Scientist: How should an antibody grip a surface where greasy and aromatic side chains sit among charges and exposed backbone? That is the problem posed by this bacterial quercetin dioxygenase-like cupin family protein.

The target sequence is: MPVVHGSTAPVFDLPNATFTGLASPSRGAKETCVWRTHVKPGAEPDEHSFDREEVVLAISGRAVALLDGVRHEIAAGDAVVIPAGTSFGLGNPYDEPFEAVAVLPVGATARMADGTTLVPAPAR

The starting Fv, numbered sequentially along each chain, is: VH: QITLKESGPTLVKPTQTLTLTCTVSGFSLSKYDINWIRQPPGKALEWLGVIEEDGDTHYNAAFMSRLTITKDNSKNQVVLTMNNMDPVDTATYYCARAPNMFGFRTIDYWGQGTLVTVSS VL: DIQMTQSPSSLSASVGDRVTITCKASQDIDDKLAWYQQKPGKAPKLLIYDAEFRFTGVPDRFSGSGYGTDFTFTISSLQPEDIATYFCQQNYGYPYTFGQGTKLEIK

Colleague: All structures and binding outcomes here are computed predictions, not measurements. At the start, heavy F102 in CDR-H3 sits in a largely hydrophobic target pocket, while heavy R97 pairs with target D114 and light D50 with target R124.

Scientist: Does heavy F102L with light Y49H reduce affinity?

Colleague: Yes, predicted affinity falls. The mutations replace the ring in the pocket and a framework tyrosine that hydrogen-bonds to the target V119 backbone. The mutant cannot be placed reliably, so its contacts are unknown, and neither mutation can be blamed alone.

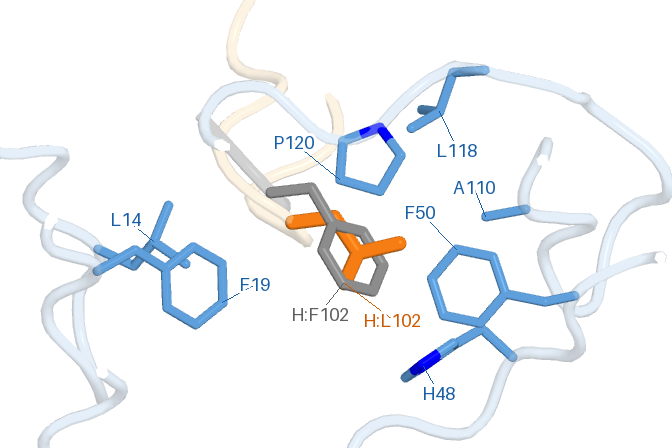
Heavy F102L, old side chain gray and new orange, with target residues including F19, H48 and F50 in blue. Throughout, dashed lines are the polar contacts of just the one model drawn; the text counts only contacts that most of the models share.

Scientist: What does heavy A98R do to binding?

Colleague: It enhances predicted binding and becomes the current lead. Neither side chain at this CDR-H3 position keeps contact with the target, so the effect may be indirect. Heavy N100 gains a hydrogen bond to the target D13 backbone, and light F55 replaces heavy Y109 against target T116.

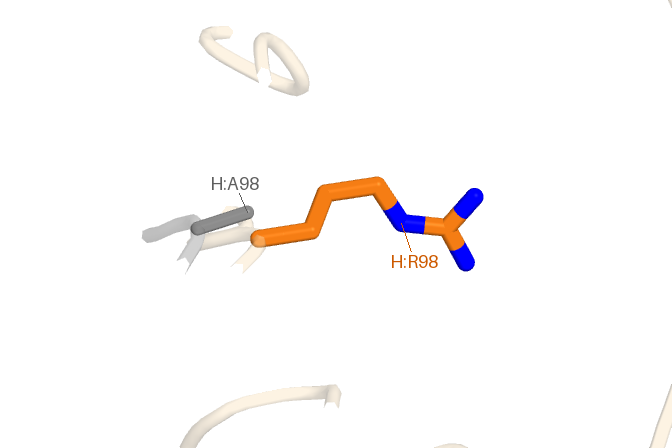
Heavy A98R, with no target residue near enough to draw.

Scientist: Do heavy E53Y, M101Y and F104V compromise binding?

Colleague: No, they are a predicted improvement, and all carry forward. Heavy 53 in CDR-H2 still touches target P15. Heavy Y101 keeps methionine's contacts with target M112, T116 and L118 and adds a hydrogen bond to D114, while heavy Y32 loses its own. The smaller heavy V104 only grazes target L118. Combining packing with a polar bond may help, but no mutation is isolated.

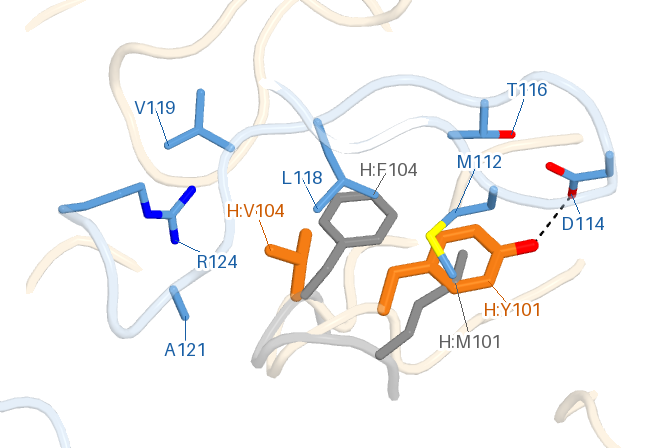
Heavy M101Y and F104V near target M112, D114 and L118.

Scientist: Does heavy F102R lower affinity?

Colleague: Yes, predicted affinity drops sharply. The backbone hydrogen bond with target A121 survives, but contacts with target W35, F50, A110 and M112 disappear. A charged side chain probably suits this greasy pocket poorly.

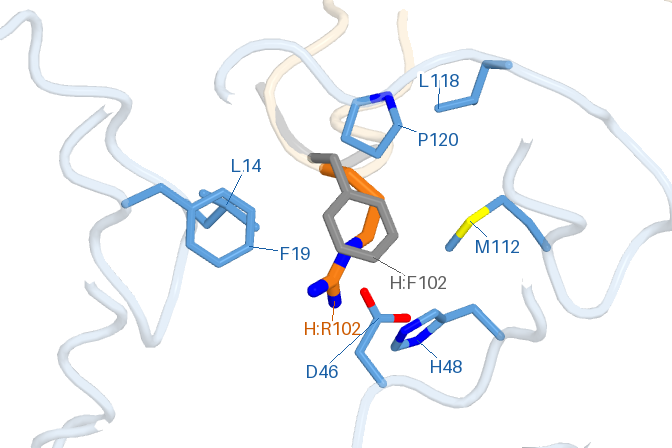
Heavy F102R among target F19, H48, L118 and P120.

Scientist: Explain what heavy Y32F and P99S do.

Colleague: They enhance modelled binding and join the current lead. Heavy Y32 in CDR-H1 only brushes target D114, and neither new residue makes a lasting contact. Heavy V104 settles against target L118 and A121, while heavy F102 and light Y49 leave L118. Removing proline may let CDR-H3 adjust, though the contacts don't establish that.

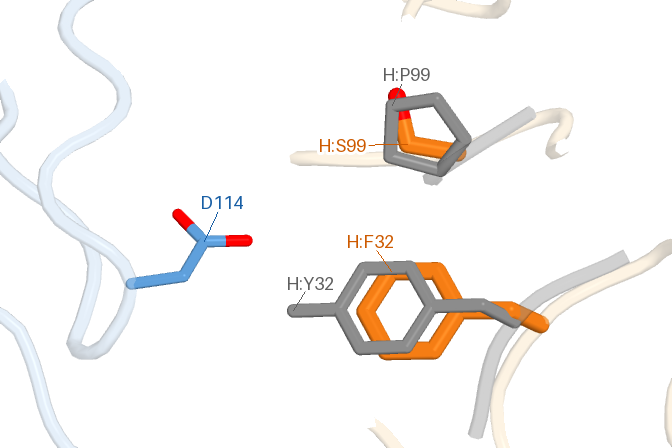
Heavy Y32F and P99S with target D114.

Scientist: Do heavy S30T, Y101M and V104F compromise the current lead?

Colleague: Yes, predicted binding suffers greatly. Heavy 30 stays off the target. The two reversions give up heavy 101's hydrogen bond to target D114 and heavy 104's contact with target A121. Heavy F102 also loses target W35, suggesting the loop sits differently.

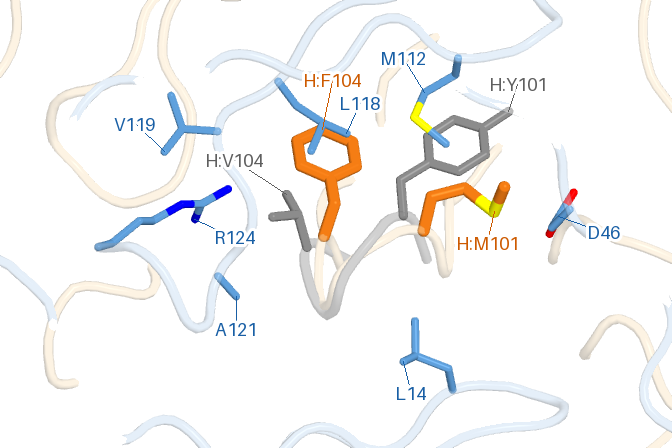
Heavy Y101M and V104F near target D46, M112 and L118.

Scientist: Does heavy Y101W reduce affinity?

Colleague: Yes, computed affinity falls. Tryptophan touches the same target residues but loses the hydrogen bond to D114. Its larger ring may fit awkwardly beside that carboxylate.

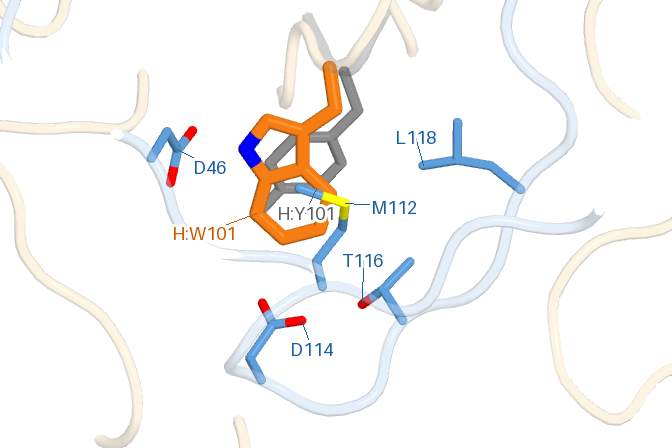
Heavy Y101W beside target M112, D114 and T116.

Scientist: What happens with heavy Y53D and G103R plus light F53H?

Colleague: Predicted binding is severely impaired. Heavy D53 lets go of target P15, while light H53 stays on target R124. Where glycine only skims the surface, heavy R103 presses against target F12 and L14 and bonds to the D13 backbone. Heavy N100 loses its bond there and heavy F102 loses target W35, so the bulk may displace the loop.

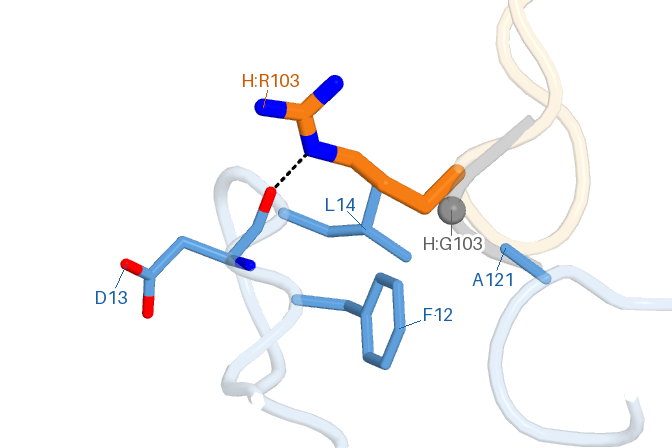
Heavy G103R near target F12, D13 and L14.

Scientist: Does heavy Y101Q compromise binding?

Colleague: No, it roughly matches the current lead in prediction, and tyrosine stays. Glutamine keeps only the contact with target M112, so the D114 hydrogen bond appears dispensable. Heavy N100 and Y109 pick up target P15 and T116 respectively, perhaps compensating.

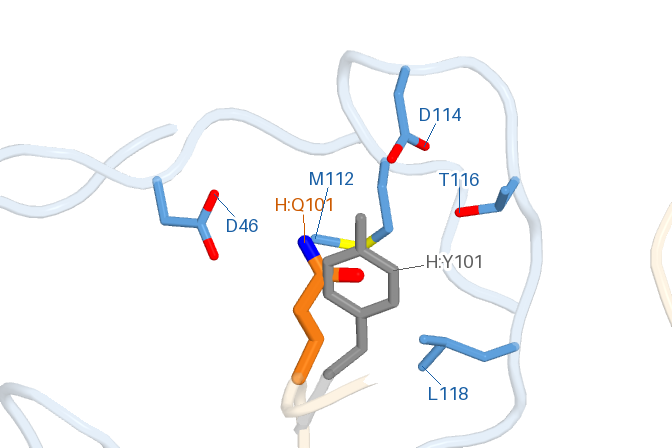
Heavy Y101Q beside target M112, D114 and T116.

Scientist: Does heavy V104M weaken affinity?

Colleague: Yes, it is predicted to. Methionine keeps target L118 but loses A121, and heavy N100 loses its bond to target D13, although light Y49 gains contacts. Compact valine may fit this spot better than a long, flexible chain.

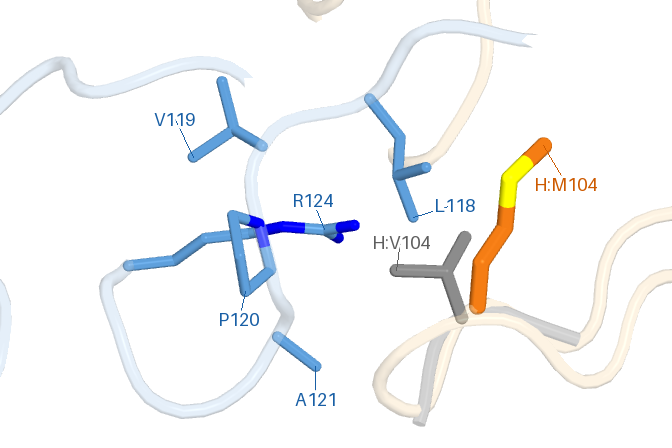
Heavy V104M near target L118 and A121.

Scientist: Explain the effect of heavy Y101R and Y109R with light D50F.

Colleague: They impair modelled binding. Heavy R101 forms a salt bridge with target D114 but leaves L118, and heavy 109 still only grazes target T116. Light F50 in CDR-L2 lies against target R124 without pairing with its charge, a loss that may outweigh the new bridge.

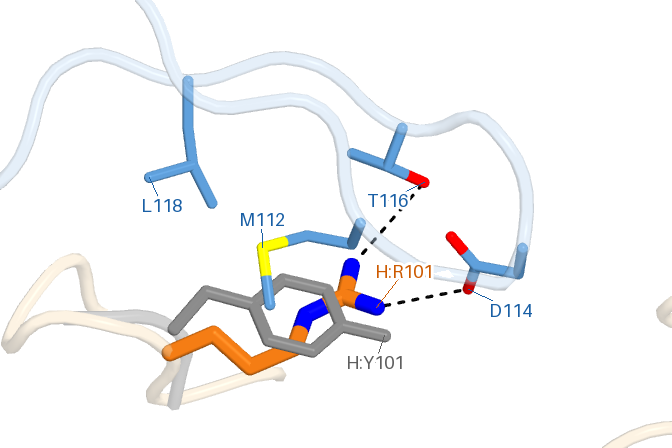
Heavy Y101R beside target M112, D114 and T116.

Scientist: Does heavy Y101F with light D50G compromise binding?

Colleague: Yes, predicted binding is weaker. Phenylalanine keeps most of the packing but has no hydroxyl for target D114, and glycine gives up the salt bridge to target R124. Either mutation could contribute.

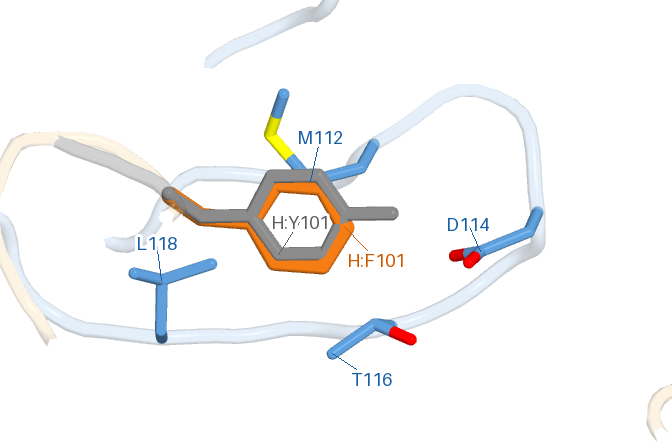
Heavy Y101F near target M112, D114 and L118.

Scientist: Does heavy G103Y with light D50W reduce affinity?

Colleague: Yes, the predicted drop is large. Heavy Y103 rests on target F12, L14 and A121, and light W50 trades the salt bridge with target R124 for packing. Heavy F102 again loses target W35, so the added contacts may come at the cost of pocket fit.

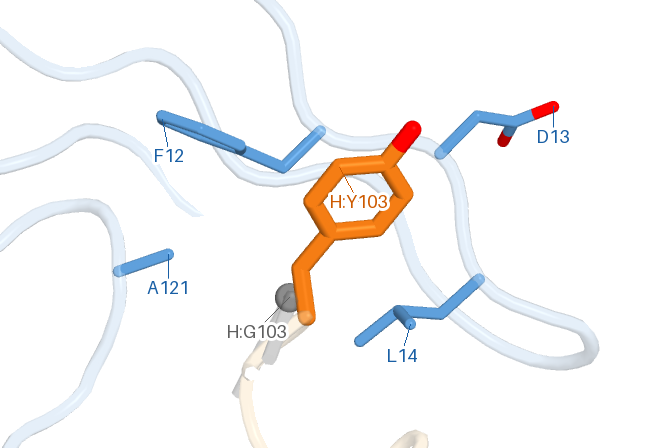
Heavy G103Y among target F12, L14 and A121.

Scientist: What do heavy V104I and light T56V do?

Colleague: They impair computed binding. Isoleucine keeps target A121 but swaps L118 for R124. Light V56 resembles threonine in shape, but lacks its hydroxyl, and the hydrogen bonds to target T117 vanish. That plausibly costs something, though the mutations aren't separated.

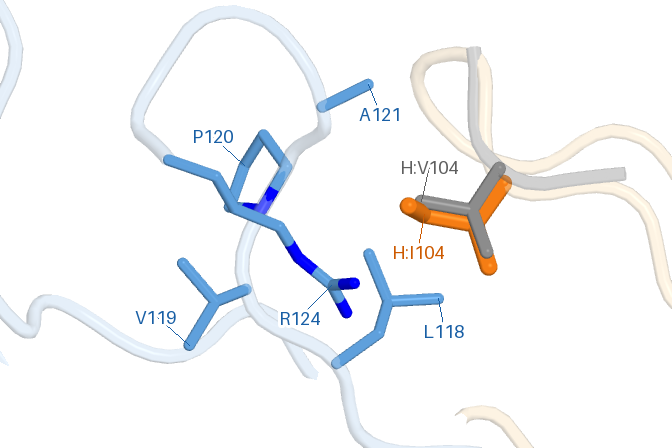
Heavy V104I near target L118, A121 and R124.

Scientist: Does heavy Y101Q with light R54H compromise binding?

Colleague: No, predicted binding is about level, and the current lead stands. Glutamine again retains only target M112, with heavy Y109 reaching target T116. Light 54 has no lasting target contact either way.

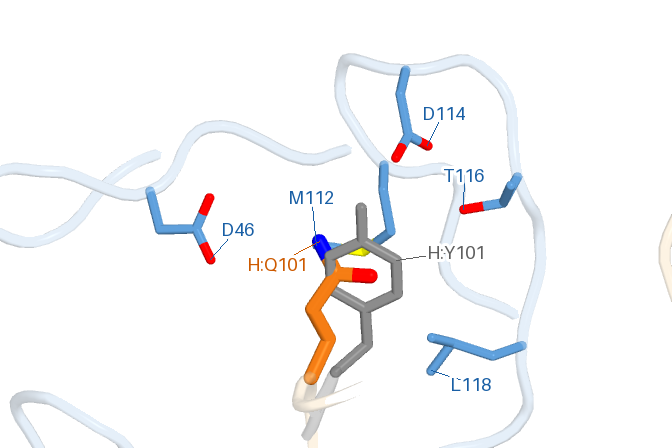
Heavy Y101Q with target M112, T116 and L118.

Scientist: Do heavy N100W and G103L lower affinity?

Colleague: Yes, modelled affinity falls steeply. Heavy W100 exchanges the bond to the target D13 backbone for contact with L14 and P15, and heavy L103 leans on target F12, D13 and L14. Heavy F102 loses target W35 and heavy V104 loses target A121, again suggesting a crowded loop.

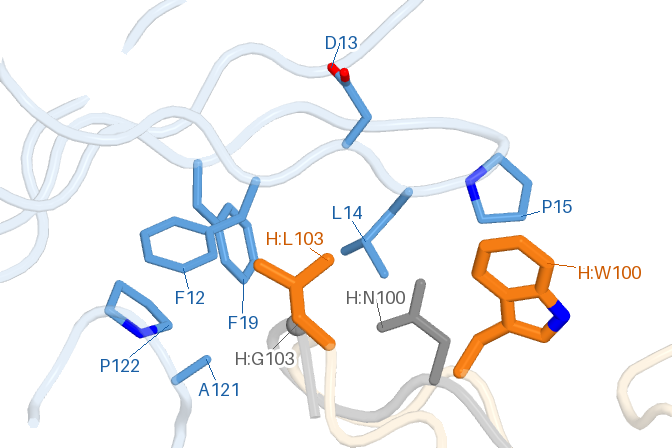
Heavy N100W and G103L near target F12, D13, L14 and P15.

Scientist: Explain what heavy Y53F, Y101K and F102M do.

Colleague: They leave predicted binding about unchanged and aren't carried forward. Heavy F53 keeps target P15, and heavy K101 leaves target D114 for a salt bridge with target D46. Heavy M102 loses target F19 and W35 but keeps the other pocket contacts and the backbone bond. Methionine seems an acceptable hydrophobic filler in this combination.

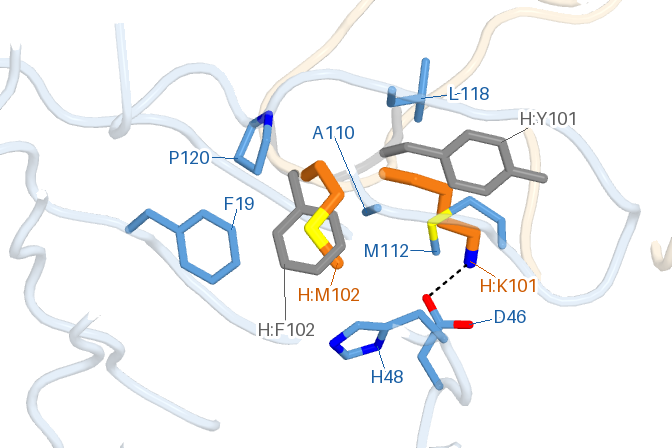
Heavy Y101K and F102M near target D46, H48 and M112.

Scientist: Which design is best overall?

Colleague: The one with heavy Y32F, E53Y, A98R, P99S, M101Y and F104V. It is predicted to bind far better than the start, with a confidently modelled interface.

Its sequence is: VH: QITLKESGPTLVKPTQTLTLTCTVSGFSLSKFDINWIRQPPGKALEWLGVIEYDGDTHYNAAFMSRLTITKDNSKNQVVLTMNNMDPVDTATYYCARRSNYFGVRTIDYWGQGTLVTVSS VL: DIQMTQSPSSLSASVGDRVTITCKASQDIDDKLAWYQQKPGKAPKLLIYDAEFRFTGVPDRFSGSGYGTDFTFTISSLQPEDIATYFCQQNYGYPYTFGQGTKLEIK

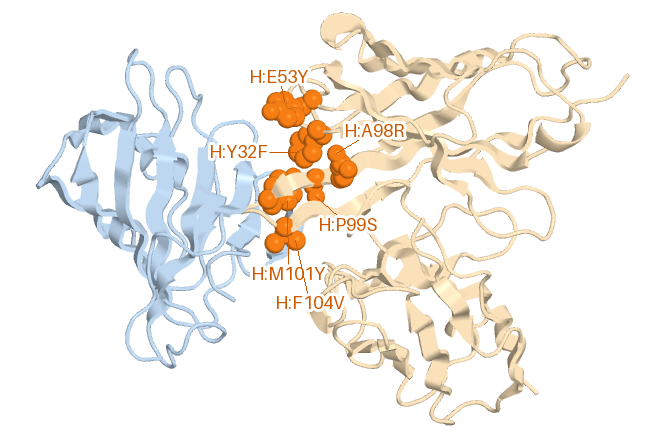
The final complex, target pale blue and binder pale orange, with side chains that differ from the start as orange spheres.

Scientist: So what does this target want from a binder?

Colleague: The predictions favor a hydrophobic anchor at heavy 102, reaching target H48, F50, A110 and M112 and bonding by its backbone to A121. Phenylalanine serves, and methionine holds level in one combination, but the leucine-containing mutant falls behind. Next to it they favor glycine at heavy 103 and compact valine at heavy 104. Heavy 101 accepts tyrosine or glutamine better than tryptophan.

Around that core, the favored design pairs heavy R97 with target D114 and light D50 with target R124, and hydrogen-bonds heavy N100 to target D13 and light T56 to target T117. Arginine at heavy 98 helps without steady contact.

The predictions argue against arginine in the pocket and larger residues at heavy 104. They also disfavor bulk at heavy 103 and removing the polar groups of light D50 or T56, although that evidence comes only from combined mutations.